# Shaping a nanobody against a RelE/ParE family toxin

The target is a bacterial RelE/ParE family toxin from a type II toxin-antitoxin system.

Target sequence: MRVFKYRLFEKWAKKQGIIDDDLKKAVFEIENGLCDANLGGHVYKKRISRSGEGKRGAYRILYFMKQGDTIIFAHGFAKNEKDNISKTELEGFKIMAKAFLNLSPVQMNALIDNNTLIGLAND

Starting nanobody: QLQLVESGGGLVQAGGSLRLSCTASGSTLLMGWFRQGPGKEREFVAYIALFVDRTYYADSVKGRFTISRDNAKNTLYLQMNSLKSEDTAVYYCAARPDVDDTGSEVWGKGTRVTVSS

The predicted pose of the binder on its target:
Amino acid sequence: MRVFKYRLFEKWAKKQGIIDDDLKKAVFEIENGLCDANLGGHVYKKRISRSGEGKRGAYRILYFMKQGDTIIFAHGFAKNEKDNISKTELEGFKIMAKAFLNLSPVQMNALIDNNTLIGLAND
Amino acid sequence: QLQLVESGGGLVQAGGSLRLSCTASGSTLLMGWFRQGPGKEREFVAYIALFVDRTYYADSVKGRFTISRDNAKNTLYLQMNSLKSEDTAVYYCAARPDVDDTGSEVWGKGTRVTVSS
């Protein structure tokens, strides 16, 4: 499965001290069918923890998923900032999911080349 | 801070046309329109995903409404044709900023559209 971070998510994650290893753990859980909520329209919610915070999630993330194909980490917030997203915010995320998950290979490569979509650090 | 200013609302006869405008003060990733009719919840009308130049429409407006953007003017348009009484609503411009991690959608004050039979 291909895994990307949306540029604004990457910026947010760095500010929180969330590293790619935290996200790789989340990917493993997602691939094994674990998410906190399916919000519809290929939008999913999951709790994650920063390294060293134990099992309880201090953060919520939204990701877009086409199963067996692509995961895009799209948005995040801390538990103490916000409990959930509004219906109108969710409609926006569903449109983003549709746009990102239906990119042609040429469009996808263009977004990777300009750092709109960023892969997880590997190696 | 991103700000949005709508214009173009008014009274129109059924079957008529109106064009709404929304000017953004900054860069945006996703721009669109929502509406709230009398006694109804706010509902999605149309979006444009600027990063891939794609448009999305609610089923109720497909074929009648066209969303477009003038990038030089940071202005979003909604061309509304073949208007029906059920299109009567306050229309809100919405945008998702293309900068920093605020994440939240930004809303205009709304512009009223009334379709008379």

The site centers on a target helix bearing G92, F93, I95, M96, A99 and F100, with Y6 on a nearby strand and positively charged R7, K11 and K15 on another helix. Numbering is sequential along each chain, without an antibody scheme.

All structures and outcomes here are predictions, with no affinity measurements behind them. Each candidate mutates the parent, the best binder so far, and only superior candidates are carried forward.

## L to I at position 30, D to I at position 101

How do two isoleucines fare? The candidate is far inferior by the score. In the parent, binder L30 rests on target G92 and I95, while binder D101 lies against target W12 and pairs with K15. Isoleucine cannot keep that salt bridge, but no reliable pose shows which mutation matters.

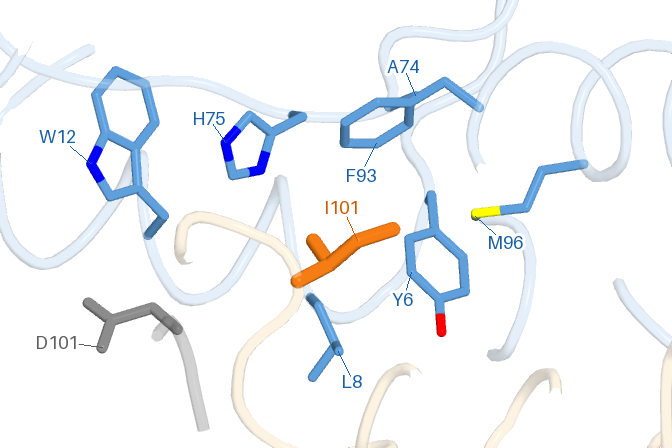
D to I at position 101, overlaid on the parent's pose near target L8, W12 and H75, with the old side chain gray, the new orange and target residues blue. The close-ups each come from a single predicted structure, whose polar contacts are dashed; the text counts only contacts that most of the models share.

## L to I at position 30, P to S at position 97

What if serine accompanies I30 instead? This too is far inferior, with no dependable pose. Binder P97 only grazes target L8, though its ring may stiffen the loop. Both candidates share I30, casting suspicion on its branched shape without isolating it.

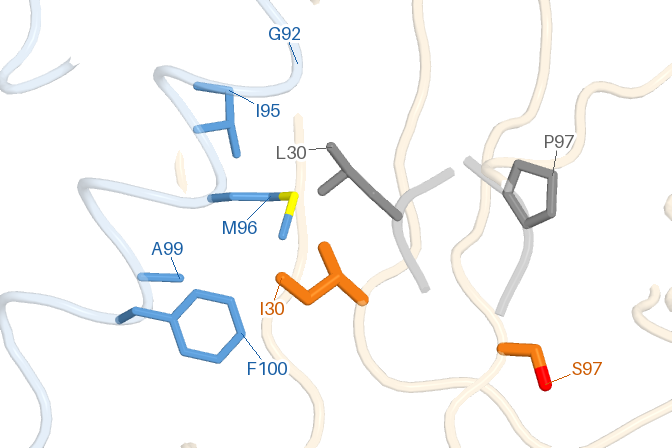
L to I at position 30 and P to S at position 97, with target G92, I95 and M96.

## L to D at position 29, E to Q at position 105

Does relocating a negative charge help? The candidate is superior by the score and becomes the parent. Binder L29 touches target Y6 and M96; D29 keeps the Y6 packing, hydrogen-bonds to it and forms a salt bridge with target R7. Binder Q105 gains a backbone hydrogen bond to target E89, which E105 only skims. Both mutations suit the local charges, so either could be responsible.

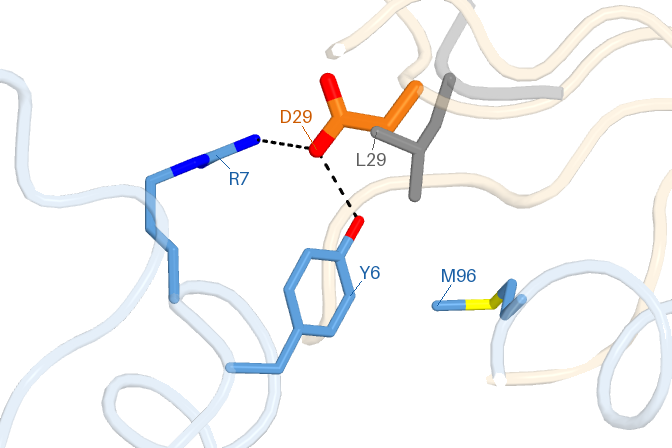
L to D at position 29, beside target Y6, R7 and M96.

## D to A at position 29

Is a methyl group enough here? Alanine proves far inferior, and its binding position is uncertain. It cannot reproduce aspartate's bonds to target Y6 and R7, and probably lacks the reach to pack as leucine does.

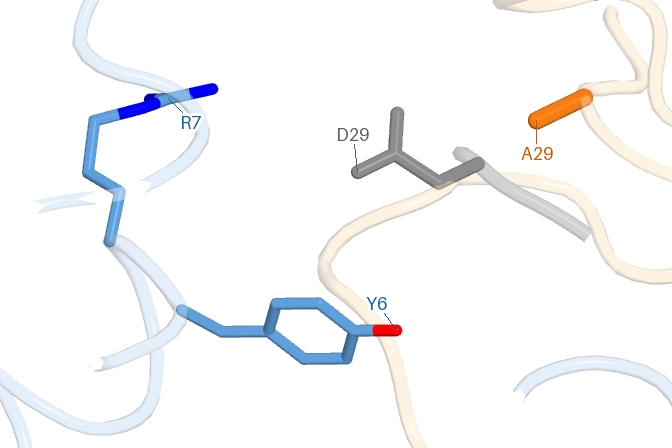
D to A at position 29, beside target Y6 and R7.

## F to L at position 51, Y to T at position 56, R to K at position 96, D to S at position 100

Can smaller side chains serve? The score marks them far inferior, and no trustworthy pose emerges. In the parent, F51 covers target A99, F100 and L111, Y56 covers target I95, K98 and A99, and R96 bonds to the target E89 backbone. Binder D100 has no stable contact, making the other mutations likelier causes.

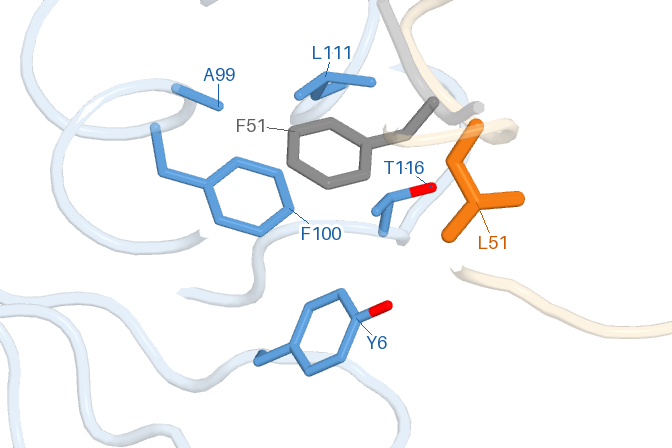
F to L at position 51, near target A99, F100 and L111.

## D to N at position 100, Q to L at position 105

What does a less polar loop do? It is far inferior to the parent. Binder N100 merely brushes target K15, and binder L105 loses the backbone hydrogen bond to target E89. Binder R96 also loses its E89 bond while gaining contact with target M96, suggesting that the loop shifts.

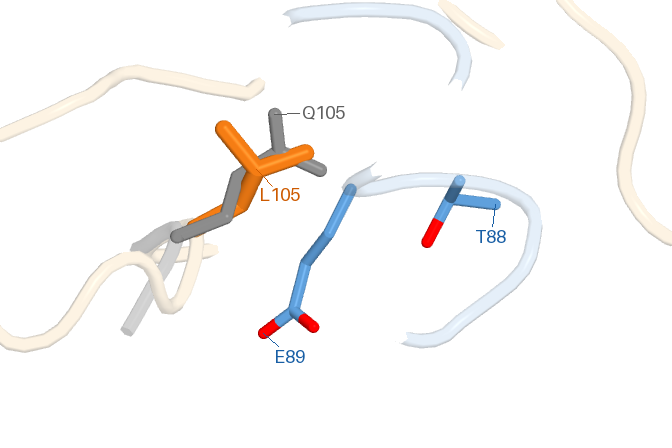
Q to L at position 105, beside target T88 and E89.

## L to I at position 30, Y to N at position 47, F to P at position 51, Y to L at position 56

How does this combination compare? By the score it is far inferior, with no credible placement. Binder Y47, which lies on target G92 and I95, disappears along with the aromatic rings at 51 and 56. That probably strips packing from the helix, although I30 or proline's backbone restriction could contribute.

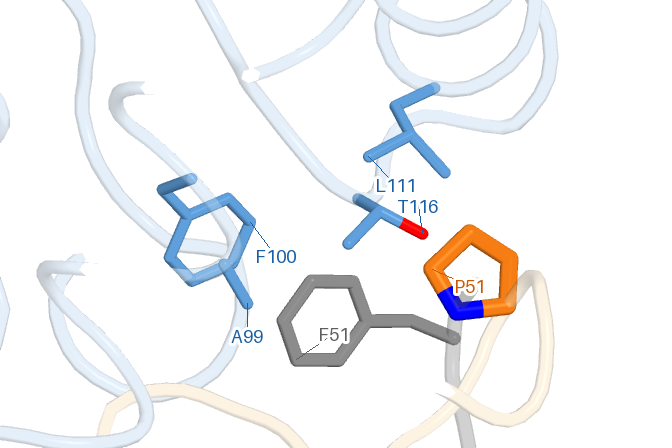
F to P at position 51, overlaid on the parent's pose near target A99, F100 and L111.

## D to S at position 29, V to D at position 99

What happens when aspartate changes loops? The result is superior, and both mutations carry forward. Binder S29 gives up the salt bridge to target R7 but still hydrogen-bonds to Y6. Binder D99 gains a backbone hydrogen bond to target K11, against which binder D101 now packs. These gains may offset the lost bridge.

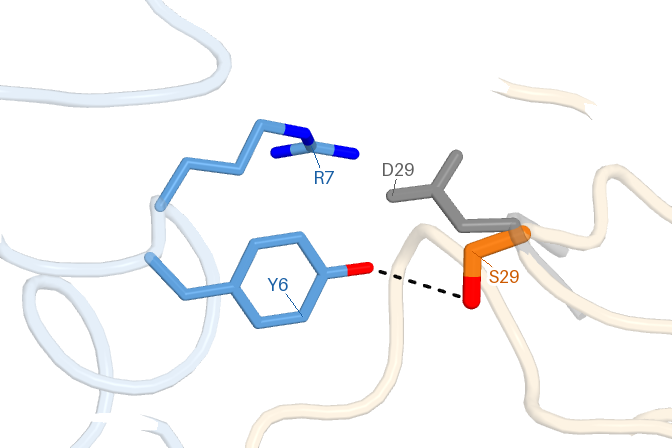
D to S at position 29, with target Y6 and R7.

## L to M at position 30

Can methionine stand in for leucine? It is inferior by the score. Binder M30 contacts target I95 and M96 instead of G92, and other contacts appear, including binder F44 on target I95. Those gains do not explain the decline; leucine may fit better over the glycine.

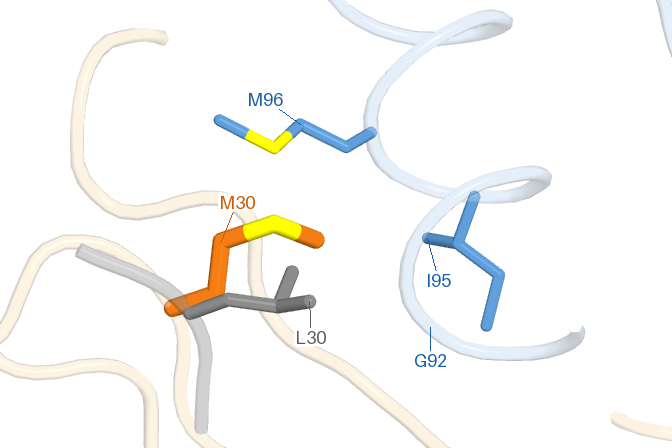
L to M at position 30, with target G92, I95 and M96.

## Y to T at position 47, Y to S at position 56

Will small hydroxyl side chains do a tyrosine's job? The candidate is far inferior and cannot be placed reliably. The parent's tyrosines together span target G92, I95, K98 and A99, a surface that threonine and serine are probably too short to cover.

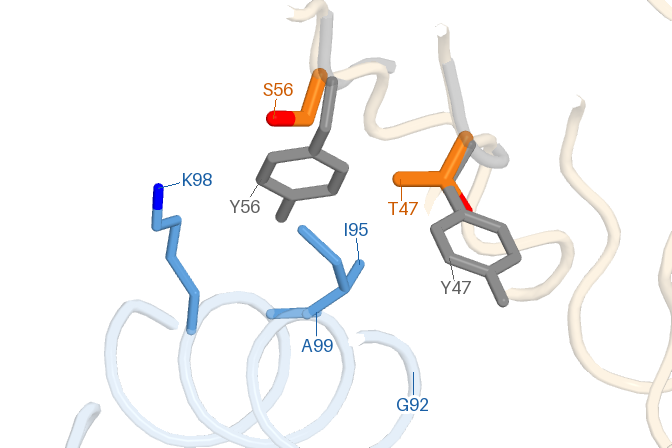
Y to T at position 47 and Y to S at position 56, overlaid on the parent's pose near target G92, I95, K98 and A99.

## R to F at position 96

How does a ring compare with arginine? Phenylalanine is superior by the score and joins the parent. Binder F96 gives up the hydrogen bond to the target E89 backbone but packs across E89, G92, F93 and M96. Binder L30 also gains target I95 and M96, though binder D98 loses its salt bridge to target R7. This largely nonpolar patch apparently rewards broad packing.

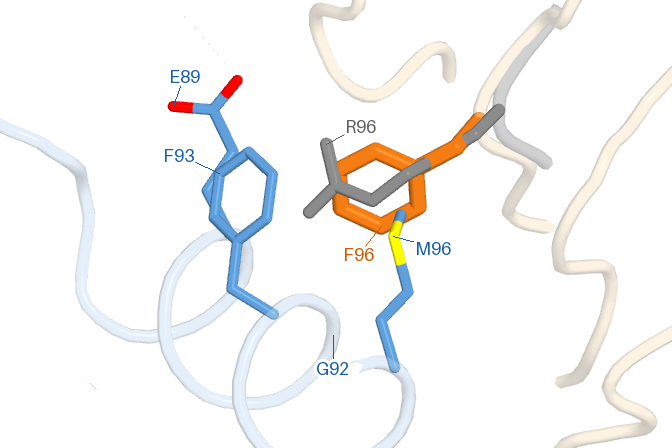
R to F at position 96, among target E89, G92, F93 and M96.

## L to N at position 30

What about a polar residue of similar size? Asparagine is far inferior, leaving the pose unresolved. Binder L30 sits against target G92, I95 and M96, where an amide would likely shed water without finding good hydrogen-bond partners.

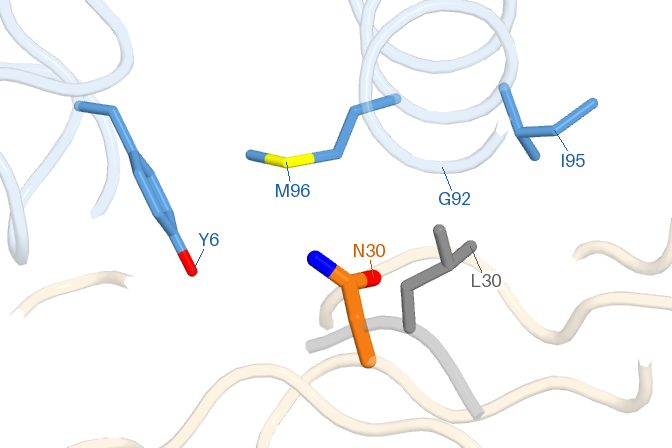
L to N at position 30, near target G92, I95 and M96.

## Y to R at position 47, F to R at position 51

Do arginines suit these positions? The pair scores as far inferior and yields no convincing pose. The parent's rings meet nonpolar target residues, including I95, F100 and L111. Burying positive charges there is probably costly.

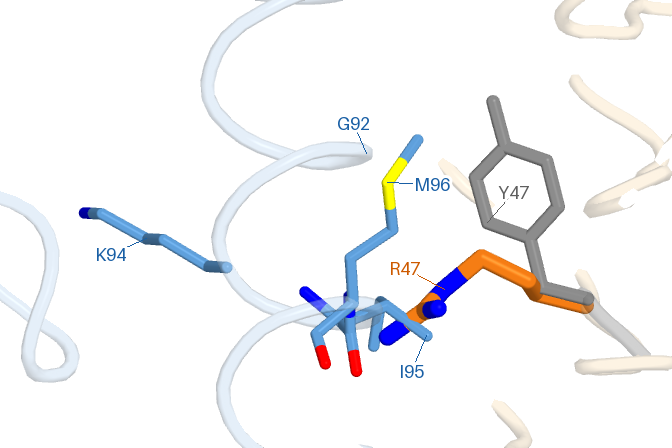
Y to R at position 47, overlaid on the parent's pose near target G92, K94 and I95.

## L to Y at position 30, R to G at position 54, D to E at position 98, D to G at position 99

What follows from altering several loops together? The candidate is far inferior, with its placement in doubt. Binder Y30 may crowd the target helix, while glycine removes the R54 side chain that bonds to target Q107 and the N102 backbone. The glycines may also loosen the loops, so no single cause stands out.

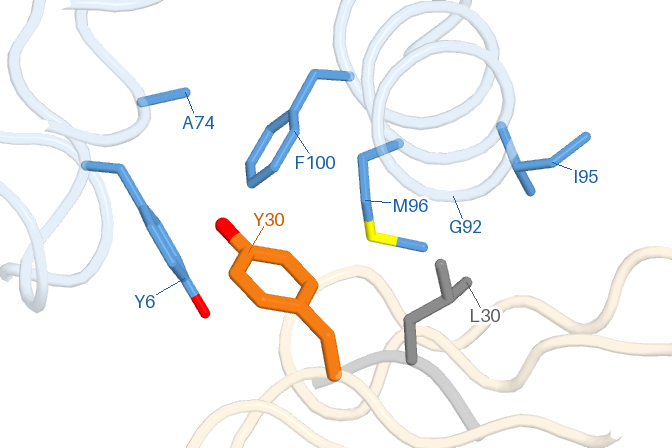
L to Y at position 30, near target G92, I95 and M96.

## F to S at position 96, P to M at position 97, D to Q at position 98, Q to I at position 105

How does this reworked loop fare? It is far inferior by the score and has no reliable pose. Serine cannot match binder F96's broad packing, and isoleucine lacks the amide of Q105, which in this parent hydrogen-bonds to target T88 and E89. Either loss could matter, as could the other mutations.

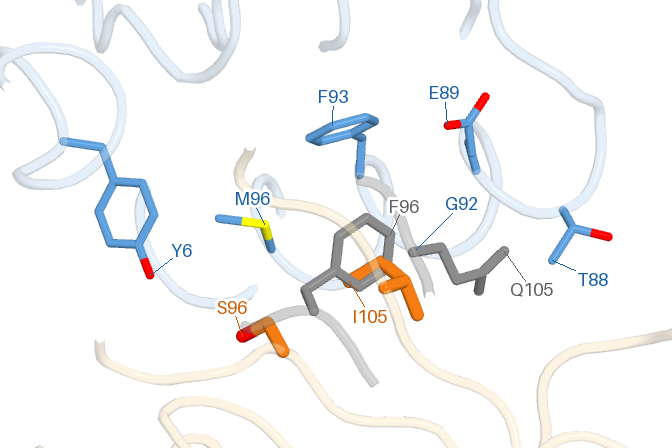
F to S at position 96 and Q to I at position 105, with target T88, E89 and F93.

## F to L at position 96, D to Y at position 98

Can the aromatic ring move along the loop? The outcome is far inferior, without a dependable pose. Binder L96 may underfill the patch around target F93, or bulky Y98 may disturb the binder's backbone hydrogen bond to target R7.

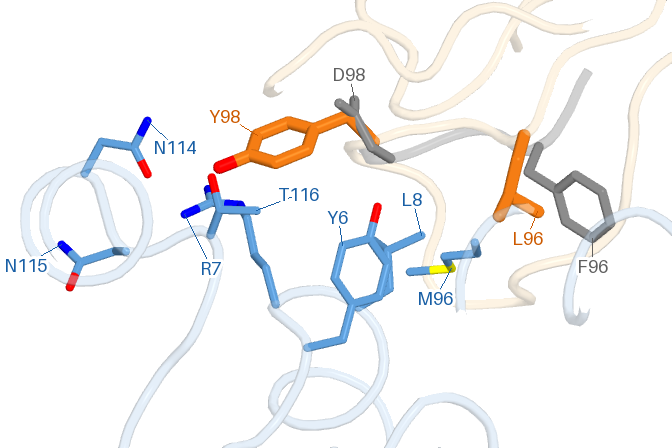
F to L at position 96 and D to Y at position 98, near target Y6, R7 and M96.

## V to F at position 52, G to M at position 103

Does extra nonpolar bulk pay? The candidate is about level with the parent, which stays. Binder F52 reaches beyond target L103 to Q107 and L111, and binder M103 nestles among target Y6, L8, H75, F93 and M96. Binder F96 loses target F93, but the contacts do not fully explain the tie.

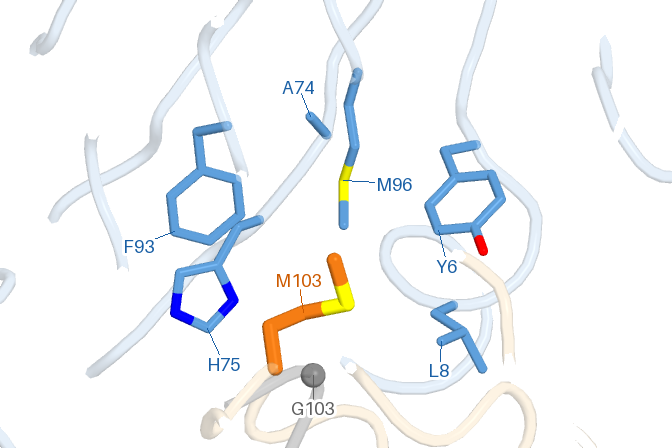
G to M at position 103, among target L8, H75, F93 and M96.

## S to D at position 29, D to S at position 98, D to V at position 99, D to E at position 101

What does redistributing the acidic residues achieve? A superior score makes this the parent. Binder D29 restores the salt bridge to target R7, and the longer E101 pairs with target K11 as well as K15. Binder S98 and V99 make only glancing contact, while binder P97 settles against target Y6, L8 and M96. Better charge pairing and packing plausibly outweigh the lost backbone bonds to target R7 and E89, though no mutation is isolated.

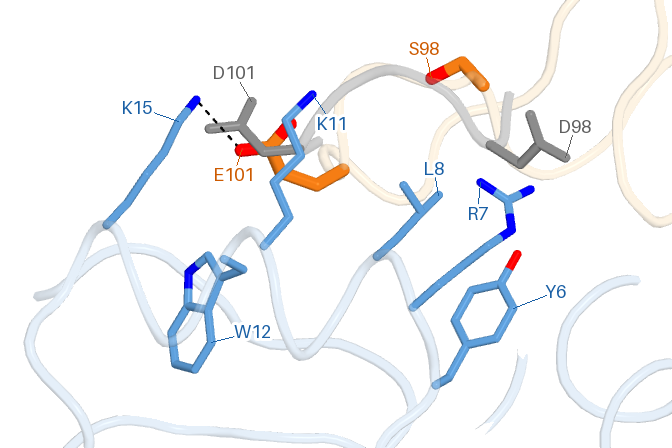
D to E at position 101 and D to S at position 98, with target R7, K11 and K15.

## Y to A at position 56

What does trimming this tyrosine alone do? The candidate is far inferior by the score. Binder A56 keeps none of the packing on target I95, K98 and A99. Binder L30 also loses target G92 and I95, and binder F34 loses target T88, suggesting that the ring helps seat the whole nanobody.

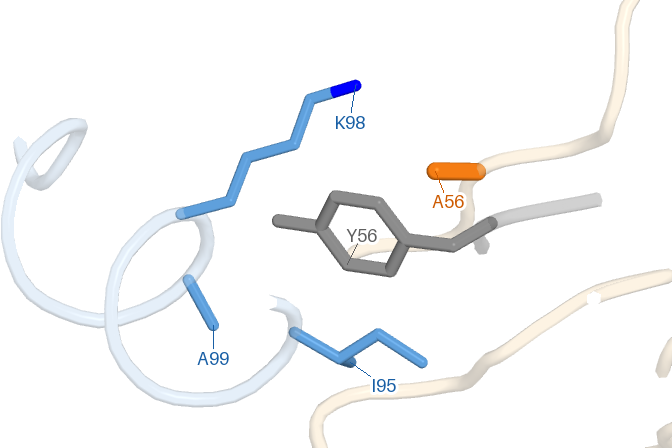
Y to A at position 56, beside target I95, K98 and A99.

## What this target wants

The best design is the candidate that introduces E101. It differs from the start by D29, F96, S98, E101 and Q105, is far superior by the score, and has a confidently predicted interface.

Final nanobody: QLQLVESGGGLVQAGGSLRLSCTASGSTDLMGWFRQGPGKEREFVAYIALFVDRTYYADSVKGRFTISRDNAKNTLYLQMNSLKSEDTAVYYCAAFPSVDETGSQVWGKGTRVTVSS

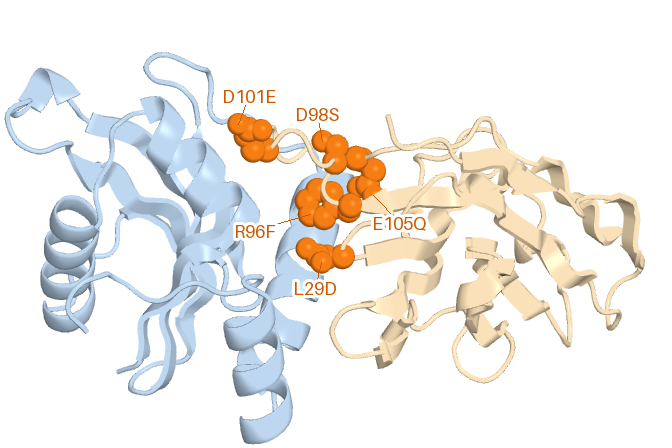
The final complex, with the target pale blue, the binder pale orange and side chains that differ from the start as orange spheres.

The predictions favor nonpolar coverage of the target's central helix: binder L30 over target G92, I95 and M96, binder F96 beside target F93, and binder Y56 along target I95, K98 and A99. Single mutations support each choice. Aromatic Y47 and F51 on the binder also appear useful, though they are only changed in combinations.

At the edges, the predictions favor aspartate or serine at binder position 29 to hydrogen-bond with target Y6, an acid at 101 facing target K11 and K15, and glutamine at 105 near target E89, all supported mainly by combined mutations.

They disfavor alanine at binder position 29 or 56, every tested replacement of L30, and small or charged substitutes for the aromatic residues. Extra bulk at binder positions 52 and 103 adds contacts without improving predicted binding.